# Reading an antibody interface, one swap at a time: the DUF370 domain-containing protein from Thermaerobacter

Target, the DUF370 domain-containing protein: MFLHIGSDAILPCREIVAILDAELLRHSQAVRDLVALQQLEKRVTDLSGGQPRSIVVADRGIFLSPISVLTLRRRGNVLLTEGTAPAR

Starting antibody, heavy-chain then light-chain variable domain, each numbered sequentially from its own first residue: VH: QVQLQESGPGLVAPSQSLSITCTVSGFSLTSYTVNWVRQPPGKGLEWLGMITTIGRTKYNSALKSRLSISKDNSKSQVFLKMNSLHTDDTARYYCARDEFHALDYWGQGTTVTVSS VL: DIVLTQSPASLSASVGETVTITCRASGNVSIFLAWYQQKQGKSPQLLVYYAKYLADGVPSRFSGSGSGTQYSLKINSLQPDDFGSYYCQHASPPSTFGGGTKLEIK

In silico complex, binder last:
Amino acid sequence: MFLHIGSDAILPCREIVAILDAELLRHSQAVRDLVALQQLEKRVTDLSGGQPRSIVVADRGIFLSPISVLTLRRRGNVLLTEGTAPAR
Amino acid sequence: QVQLQESGPGLVAPSQSLSITCTVSGFSLTSYTVNWVRQPPGKGLEWLGMITTIGRTKYNSALKSRLSISKDNSKSQVFLKMNSLHTDDTARYYCARDEFHALDYWGQGTTVTVSS
Amino acid sequence: DIVLTQSPASLSASVGETVTITCRASGNVSIFLAWYQQKQGKSPQLLVYYAKYLADGVPSRFSGSGSGTQYSLKINSLQPDDFGSYYCQHASPPSTFGGGTKLEIK
Repeated sequence: MFLHIGSDAILPCREIVAILDAELLRHSQAVRDLVALQQLEKRVTDLSGGQPRSIVVADRGIFLSPISVLTLRRRGNVLLTEGTAPAR
Repeated sequence: QVQLQESGPGLVAPSQSLSITCTVSGFSLTSYTVNWVRQPPGKGLEWLGMITTIGRTKYNSALKSRLSISKDNSKSQVFLKMNSLHTDDTARYYCARDEFHALDYWGQGTTVTVSS
Repeated sequence: DIVLTQSPASLSASVGETVTITCRASGNVSIFLAWYQQKQGKSPQLLVYYAKYLADGVPSRFSGSGSGTQYSLKINSLQPDDFGSYYCQHASPPSTFGGGTKLEIK
């Protein structure tokens, strides 16, 4: 099963580790460090046109999504386990 | 209070190597990436490279064959080495802390002159 | 590597004017765009991170905007303390700086 995460991007739900609020870029050093390490591997993709609302952490890398955490969680609840918290 | 301070040789002959030490205080090198930037007299800023919290490095593509960045977390020191100096390497050399994917604190810089 | 082209290279303006400096990237830099101010003889200082957020202590008359490949720094109501050089930076390694914009007061 697949989750649409913005633009024309689709990820297999099994590859999604966490869905985080984009405000964590300003408030969490751990999230910033994760993004920085993925940048070294060229595995950060911006689907938001520079206006991210969520950060989708997946096996293949990090996606900056224009879609809110709430919306992505609603779309994926049948495909993701209930109560899945952002992994870190 | 966050501080960074560069210490370098001042004057160096061409073909020799440059070593600059950045001593930091007010934060841990295990928590922040440090970048190196230089500025030739009257010119703009040039990024040289960086060393991450876990010791990974990345370098300016044009200079990477001559650059080495390392650190000693316990001494709060970051080291820049540059081999095979040219007169074009004359510049003010800065170290800077990486926060918010930007350089939020800078040292005063140290001037290195490469001249015969 | 991403090339950043700043314009104008130099600019003269009067106190009280509004100025805009632009930074064009050769590829998409997403949110990883920063702006710096450098006064004569001093180290650079961070003004803007993530394209639009002001660093601590930066007056609200400064603002950053843009996305993708086009970014701007705007200075409203220019003050005498604002002249100096301004640089944009693509902050993803390998990082690059723009060529700079020298702001001179008339």

Every structure here is a computed model, and every verdict on binding is likewise calculated from the modelled interface, not measured in a laboratory.

## Design 1: four swaps in loops H1, L2 and L3

Heavy-chain Ser31 to Arg changes a residue in CDR H1 whose backbone hydrogen-bonds to the target's Gln29. Light-chain Tyr50 to Glu, in CDR L2, replaces a ring resting on the target's Leu25. In CDR L3, light-chain Ser92 to Thr alters a hydrogen-bonding partner of Gln39, and light-chain Pro93 to Glu replaces a residue lying against Leu40.

The calculation strongly disfavors this design, so the starting antibody remains the working design. The model finds no trustworthy placement for the variant, which means no new contacts can be read. One likely problem is that both glutamates put negative charge where the target offers greasy leucines, though the four swaps can't be separated.

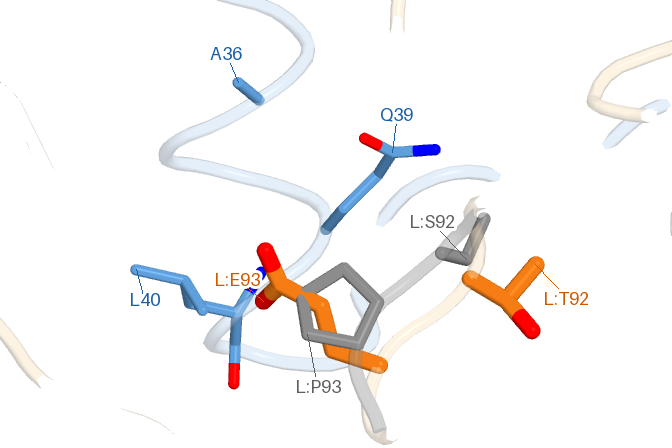
Light-chain Pro93 to Glu and Ser92 to Thr, laid onto the earlier design's pose, with the old side chains in gray, the new ones in orange and the target's Ala36, Gln39 and Leu40 in blue. Each close-up shows one of several predicted models, with close polar atoms joined by dashes; some don't hold up in repeat predictions, and the text doesn't count them.

## Design 2: four swaps along the heavy chain

Heavy-chain Ser31 to Asp revisits the H1 position beside the target's Gln29. In CDR H2, heavy-chain Thr53 to Lys changes a residue with no steady contact, while Arg56 to Lys replaces one that packs on Leu40 and pairs with the acid Glu41. In CDR H3, heavy-chain Phe100 to Tyr alters a ring set against Arg26 and Arg32.

This design ranks higher than the start and becomes the working design, carrying all four swaps. Lys53 now forms a salt bridge with the target's Asp33, an opposite-charge pairing that probably helps. Elsewhere the picture is mixed: Asp31 only grazes Gln29, Lys56 holds nothing steadily, and Tyr100 keeps Arg32 but not Arg26. Light-chain Tyr50 now meets Arg32 and light-chain Gly68 gains a backbone hydrogen bond to Gly49, yet heavy-chain Ile54 leaves Leu37, light-chain Phe32 leaves Leu64 and light-chain Pro93 leaves Leu40. No single swap can take the credit.

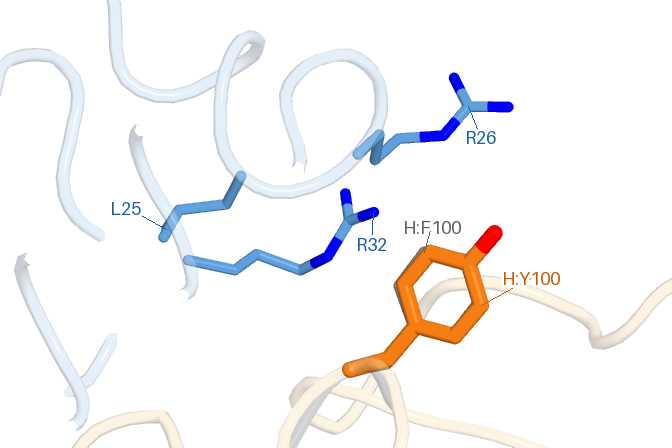
Heavy-chain Phe100 to Tyr, with the target's Leu25, Arg26 and Arg32.

## Design 3: one swap in loop L1

Light-chain Phe32 to Ile replaces an aromatic ring in CDR L1 that sits against the target's Val35 and Gln39.

On its own, this swap makes the antibody an expected binder far weaker than the working design, which stays as it was. The modelled complex loses its definition, so the contacts of Ile32 are unknown. Isoleucine is smaller than phenylalanine and has no ring, so it probably covers too little of this surface.

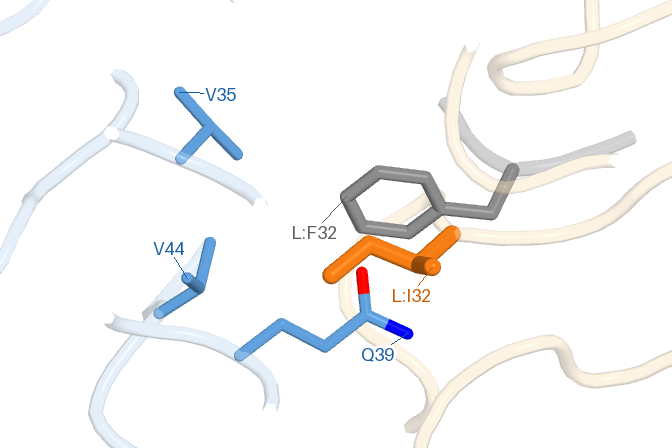
Light-chain Phe32 to Ile, with the target's Val35, Gln39 and Val44.

## Design 4: three swaps in loops H2, H3 and L1

Heavy-chain Lys58 to Gly, in CDR H2, removes a side chain that packs on the target's Leu40. Heavy-chain Asp98 to Gln, in CDR H3, changes a residue with no steady contact. Light-chain Phe32 to Trp returns to the L1 ring against Val35 and Gln39, this time with a larger aromatic.

The calculation favors this design, and all three swaps are carried forward. Trp32 keeps Val35 and Gln39 and adds Leu64; its larger aromatic surface is a plausible contributor. Gly58 hardly meets Leu40, and Gln98 just reaches Ala36. In H2, Thr52 and Ile54 now pack on Leu37 and Lys53 packs on Asp33, while light-chain Tyr50 loses Arg32 and Gly68 loses Gly49. Because the swaps came together, their shares remain unknown.

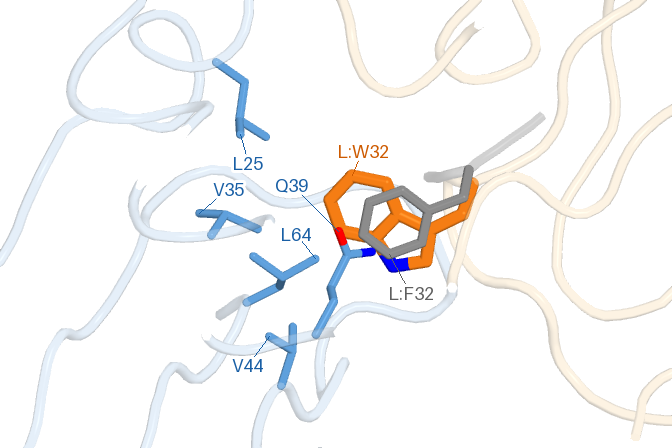
Light-chain Phe32 to Trp, with the target's Leu25, Val35, Gln39, Val44 and Leu64.

## Design 5: three swaps in loops H2 and H3

Heavy-chain Lys56 to His changes an H2 residue that now holds a salt bridge with the target's Glu41. Heavy-chain Gly58 to Tyr puts a large ring where glycine only skims Leu40. Heavy-chain Glu99 to Asp shortens an H3 acid that pairs with Arg32.

The result ranks far lower, and the working design is unchanged. Asp99 keeps its salt bridge and Tyr58 does pack on Leu40, but His56 holds nothing steadily. Histidine is mostly uncharged at neutral pH, so losing the pairing with Glu41 may be part of the cost. Heavy-chain Thr52 and Ile54 also come away from Leu37, and Lys53 stops packing on Asp33; a new hydrogen bond from light-chain Lys52 to Gln51 doesn't make up for it.

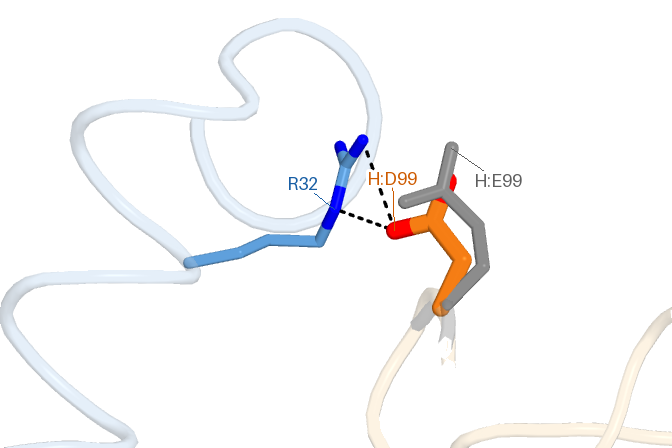
Heavy-chain Glu99 to Asp, with the target's Arg32.

## Design 6: one swap in loop L3

Light-chain Ser92 to Asp replaces a small L3 residue that hydrogen-bonds to the target's Gln39.

This single swap is heavily disfavored by the calculation and is not kept. Locally it looks good: Asp92 keeps the hydrogen bond, packs on Gln39 and gains a salt bridge with Lys42. Farther away, heavy-chain Thr52 loses Leu37, Tyr100 loses Arg26 and His101 loses its hydrogen bond to Gln39, while light-chain Tyr50 gains Arg32. Those losses may matter, but the contacts don't fully explain so large a drop.

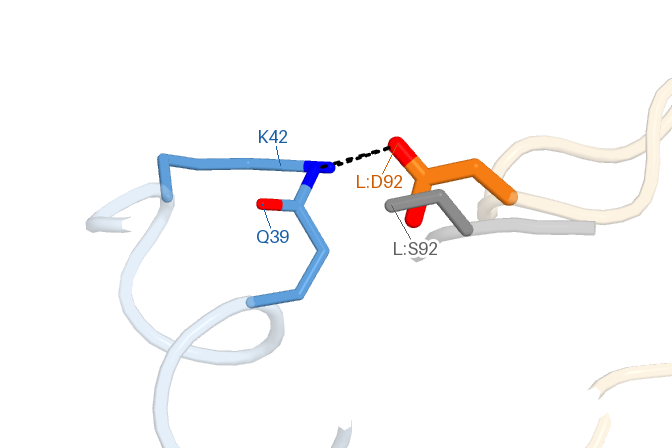
Light-chain Ser92 to Asp, with the target's Gln39 and Lys42.

## Design 7: three swaps in loops H2 and L2

Heavy-chain Thr52 to Ser trims an H2 side chain that packs on the target's Leu37. Light-chain Tyr50 to Glu removes an L2 ring that packs on Leu25 and Arg26 and hydrogen-bonds to the backbone of Leu25. Light-chain Tyr53 to Phe, also in L2, keeps a ring against Arg26 but drops its hydroxyl.

The trio is expected to be a weaker binder, so the working design stands. Glu50 does form a salt bridge with Arg26, but it gives up Leu25, a trade of greasy contact for charge that probably doesn't pay. Ser52 only brushes Leu37 and Leu40, while Phe53 still packs on Arg26. Light-chain Ile31 gains Leu25 and Trp32 gains Val44; heavy-chain Tyr100 loses Arg26, and His101 loses Ala36 and Gln39.

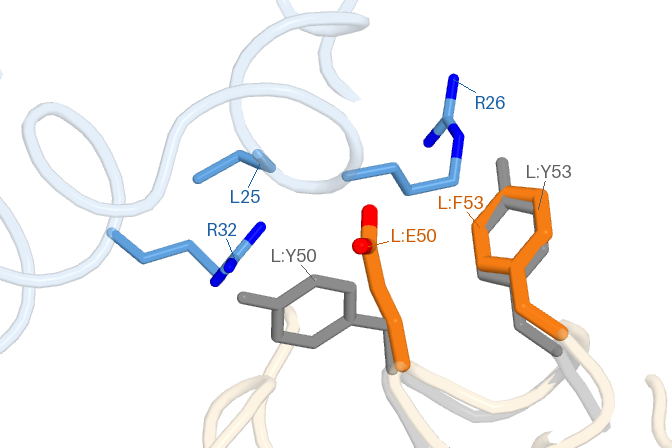
Light-chain Tyr50 to Glu and Tyr53 to Phe, with the target's Leu25, Arg26 and Arg32.

## Design 8: four swaps in loops H3, L1 and L2

Heavy-chain Glu99 to Gln neutralizes the H3 acid paired with the target's Arg32, and heavy-chain Tyr100 to Ile removes the neighboring ring on Arg26 and Arg32. Light-chain Ile31 to Arg puts charge into an L1 position that packs on Gly50 and Pro52. Light-chain Tyr50 to Gly strips away the L2 ring that touches Leu25 and Arg26.

Such a combination ranks far lower, leaving the working design in place. The predicted complex is too uncertain to show what the new residues touch. Glutamine has no charge to pair with Arg32, which is one plausible cost among four.

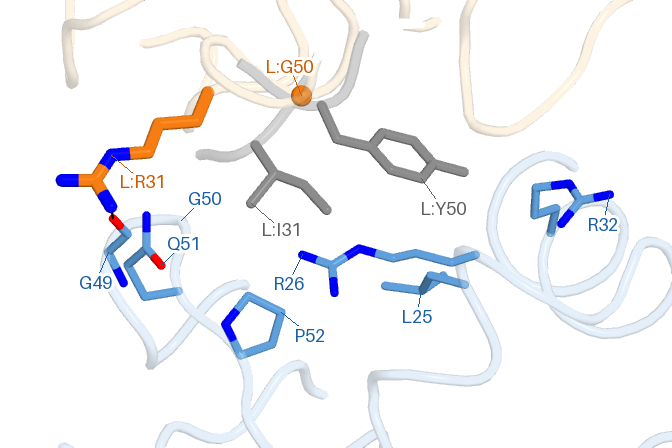
Light-chain Ile31 to Arg and Tyr50 to Gly, with the target's Leu25, Arg26, Arg32, Gly49, Gly50, Gln51 and Pro52.

## Design 9: four swaps in loops H1, H2 and H3

Heavy-chain Asp31 to Ser restores the original H1 residue, whose position offers a backbone hydrogen bond to the target's Gln29. Heavy-chain Lys56 to Arg keeps a positive charge opposite Glu41. Heavy-chain Tyr100 to Ile again removes the ring on Arg26 and Arg32. Heavy-chain His101 to Met replaces a busy H3 residue that packs on Arg32, Val35 and Ala36 and hydrogen-bonds to Gln39 and to the backbone of Arg32.

Taken together, the swaps are strongly disfavored, and none is adopted. Arg56 preserves its salt bridge, but Ser31 only skims Gln29, Ile100 keeps Arg32 alone and Met101 keeps Ala36 alone. Methionine can't replace histidine's side-chain hydrogen bonds, a likely part of the loss. Heavy-chain Thr52 and Ile54 also lose Leu37, and Lys53 no longer packs on Asp33.

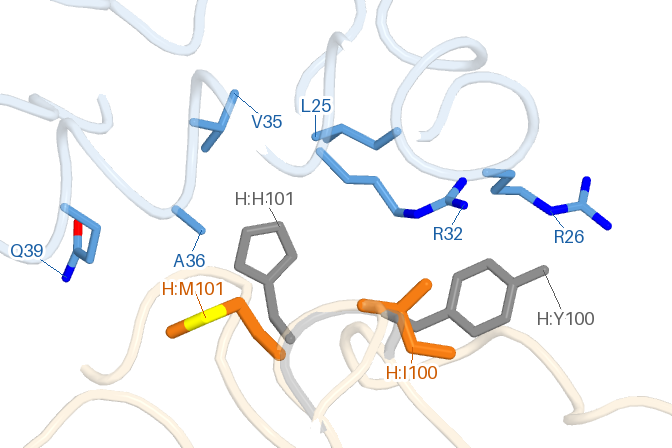
Heavy-chain His101 to Met and Tyr100 to Ile, with the target's Leu25, Arg26, Arg32, Val35, Ala36 and Gln39.

## Design 10: one swap in the light-chain framework

Light-chain Tyr49 to Asp changes a framework residue, just before CDR L2, that only skims the target's Arg26.

The calculation ranks this design far lower, so Tyr49 stays. No reliable pose emerges. An acid near an arginine might seem attractive, and so slight a contact doesn't explain so large a loss.

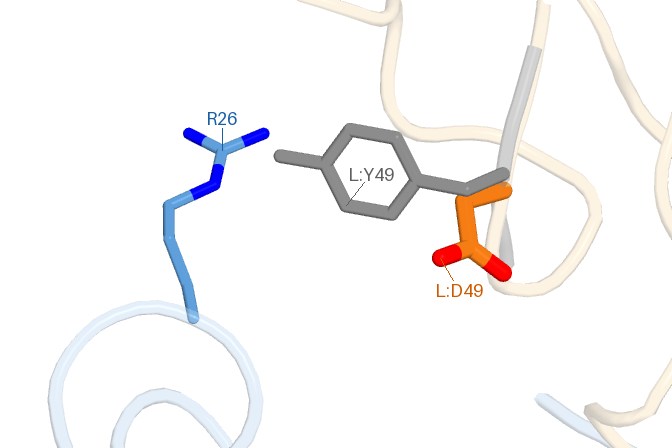
Light-chain Tyr49 to Asp, with the target's Arg26.

## Design 11: four swaps across both chains

Heavy-chain Tyr32 to Val shrinks an H1 residue that lightly touches the target's Gln29. Heavy-chain Glu99 to Met removes the H3 acid paired with Arg32. Light-chain Ile31 to Leu reshapes the L1 contact with Gly50 and Pro52, and light-chain Tyr49 to Phe removes a hydroxyl near Arg26.

Here too the expected binder is far weaker, and the working design is retained. The model can't place the variant with confidence. Methionine can't form the salt bridge that glutamate makes with Arg32, a probable cost, but the other three swaps may contribute.

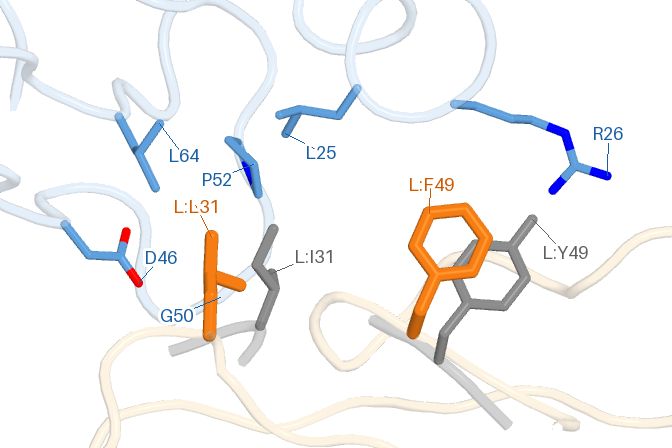
Light-chain Ile31 to Leu and Tyr49 to Phe, with the target's Leu25, Arg26, Asp46, Gly50, Pro52 and Leu64.

## Design 12: one swap in loop L2

Light-chain Tyr53 to Leu replaces an L2 ring that packs on the target's Arg26 with a branched aliphatic side chain.

By itself, the swap ranks lower and is set aside. Leu53 still packs on Arg26, but neighboring light-chain Tyr50 no longer does. An aromatic ring generally suits a positively charged partner better than leucine does, which may account for the drop.

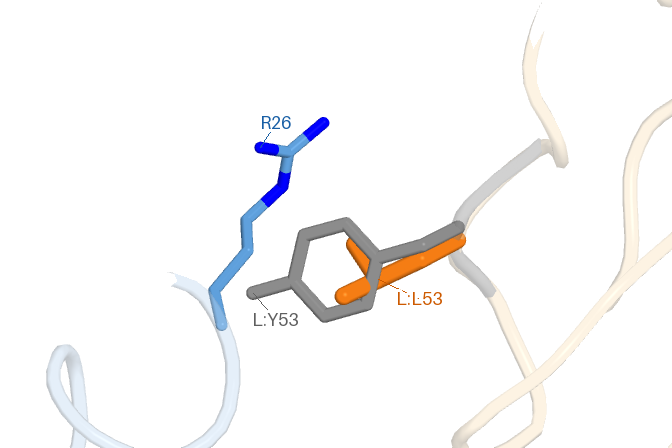
Light-chain Tyr53 to Leu, with the target's Arg26.

## Design 13: one swap in loop H2

Heavy-chain Thr52 to Leu exchanges a small, partly polar H2 side chain, packed on the target's Leu37, for a larger greasy one.

The calculation favors the change, and Leu52 joins the working design. It packs on both Leu37 and Leu40, a sensible match of like with like. Heavy-chain His101 loses its hydrogen bond to Gln39, evidently a price worth paying in the prediction.

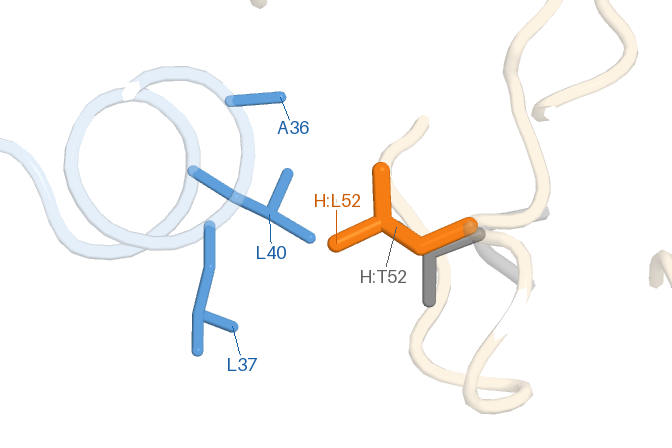
Heavy-chain Thr52 to Leu, with the target's Ala36, Leu37 and Leu40.

## Design 14: three swaps in loops H2 and L3

Heavy-chain Lys53 to Leu removes the charge that pairs with the target's Asp33. Light-chain Ser92 to Gly deletes the L3 side chain bonded to Gln39. Light-chain Pro93 to Ser alters a residue that packs on Gln39 and Leu40 and makes a backbone hydrogen bond to Lys42.

This trio ranks lower, so the working design keeps its lysine, serine and proline. Leu53 still packs on Asp33 but can't form a salt bridge with it, a likely loss. Gly92 is left only grazing Gln39, and Ser93 keeps Leu40 and the backbone bond to Lys42 but not its packing on Gln39.

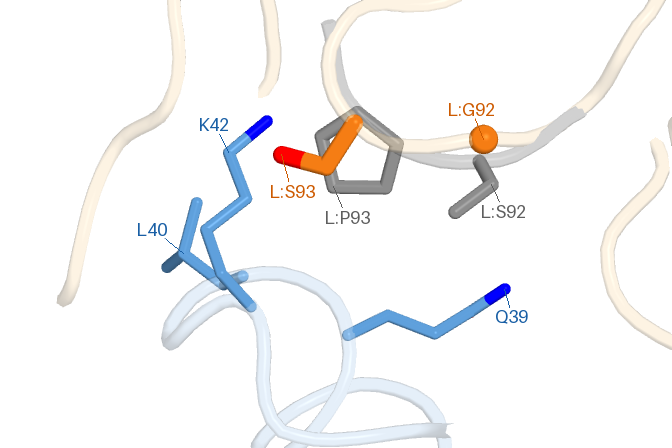
Light-chain Pro93 to Ser and Ser92 to Gly, with the target's Gln39, Leu40 and Lys42.

## Design 15: four swaps in loops H1, H2 and L2

Heavy-chain Asp31 to Leu changes the H1 residue whose backbone bonds to the target's Gln29. Heavy-chain Lys53 to His alters the partner of Asp33, and heavy-chain Gly58 to Ala adds a methyl group near Leu40. Light-chain Tyr50 to Asp replaces the L2 ring on Leu25 and Arg26 with a short acid.

The calculation disfavors the set by a wide margin, and the working design continues unchanged. Its binding pose can't be resolved. Aspartate offers Leu25 little greasy surface, which may be one cause among several.

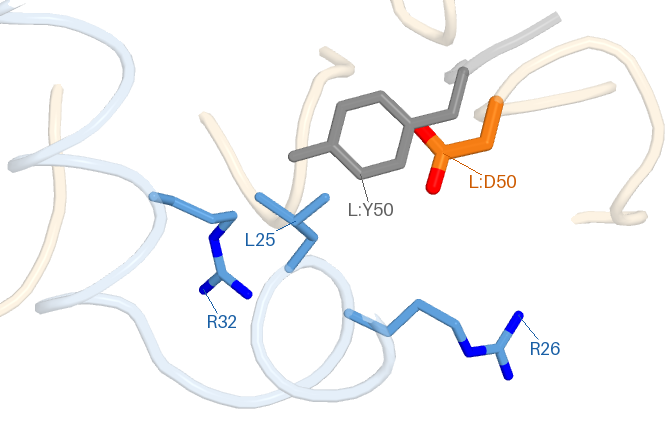
Light-chain Tyr50 to Asp, with the target's Leu25, Arg26 and Arg32.

## Design 16: one swap at light-chain position 50

Light-chain Tyr50 to Phe keeps the L2 ring that packs on the target's Leu25 and Arg26 but removes the hydroxyl, and with it the hydrogen bond to the backbone of Leu25.

The two versions rank level, so the working design keeps Tyr50. Phe50 still packs on both residues, suggesting that the ring matters more than the hydroxyl. Heavy-chain His101 regains Gln39 but loses Ala36 and its bond to the backbone of Arg32.

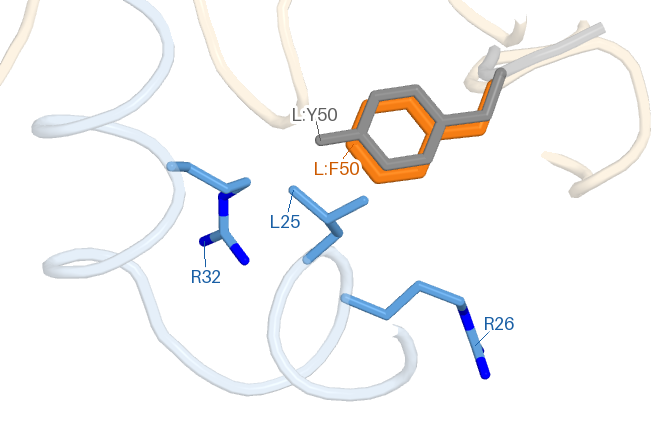
Light-chain Tyr50 to Phe, with the target's Leu25, Arg26 and Arg32.

## Design 17: one swap in loop H1

Heavy-chain Tyr32 to Trp enlarges an H1 ring that only skims the target's Gln29.

The calculation sees no real difference, and Tyr32 is kept. Trp32 does pack on Gln29, but the extra contact seems to add little here, perhaps because the ring gains no charged or greasy partner.

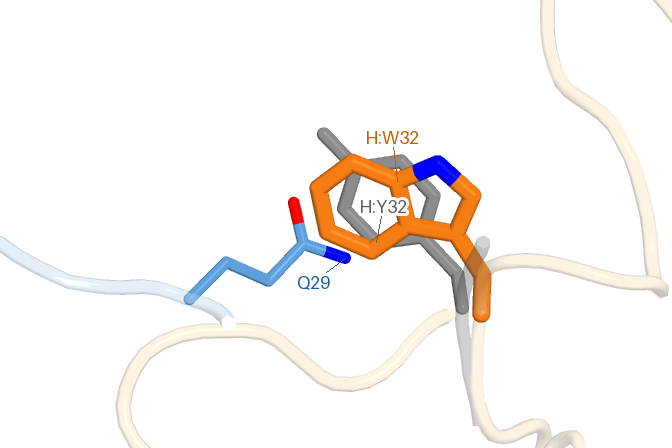
Heavy-chain Tyr32 to Trp, with the target's Gln29.

## The best design overall

Design 13 is the overall best and ranks far higher than the starting antibody. It carries heavy-chain Asp31, Leu52, Lys53, Lys56, Gly58, Gln98 and Tyr100, together with light-chain Trp32, and its modelled interface is confident.

Final antibody, heavy-chain then light-chain variable domain: VH: QVQLQESGPGLVAPSQSLSITCTVSGFSLTDYTVNWVRQPPGKGLEWLGMILKIGKTGYNSALKSRLSISKDNSKSQVFLKMNSLHTDDTARYYCARQEYHALDYWGQGTTVTVSS VL: DIVLTQSPASLSASVGETVTITCRASGNVSIWLAWYQQKQGKSPQLLVYYAKYLADGVPSRFSGSGSGTQYSLKINSLQPDDFGSYYCQHASPPSTFGGGTKLEIK

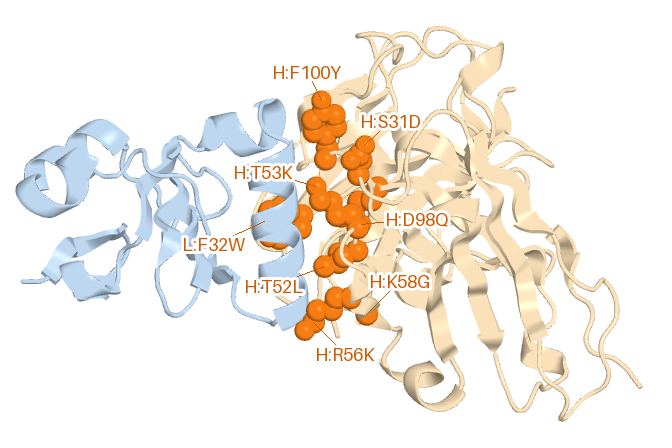
The whole final complex, with the target in pale blue, the antibody in pale orange and the side chains that differ from the start as orange spheres.

## What this target wants from a binder

The predictions favor greasy side chains against the target's Leu37 and Leu40. Heavy-chain Leu52 is the clearest case, since it was tested alone. Light-chain position 32 wants a ring against Val35 and Gln39: isoleucine alone fails badly in the calculation, while tryptophan arrived in a favored group.

Around Leu25 and Arg26, aromatic residues at light-chain 50 and 53 look best. At 50, phenylalanine matches tyrosine, while glutamate, glycine and aspartate appear only in disfavored groups. At 53, leucine alone ranks lower.

Charge should answer charge. The model pairs heavy-chain Lys53 with Asp33, Lys56 with Glu41 and Glu99 with Arg32. Replacements that lose these pairings all sit in disfavored groups, so the support is consistent but not isolated. Keeping a pairing isn't sufficient either, as Asp99 and Arg56 show. Heavy-chain Tyr100 and His101 also seem worth keeping, with the same caution.

What to avoid is acid at light-chain 92 or 49, where aspartate alone is strongly disfavored even though one version gains a salt bridge. A new local contact is no guarantee of a better predicted binder; the rest of the interface has to hold as well.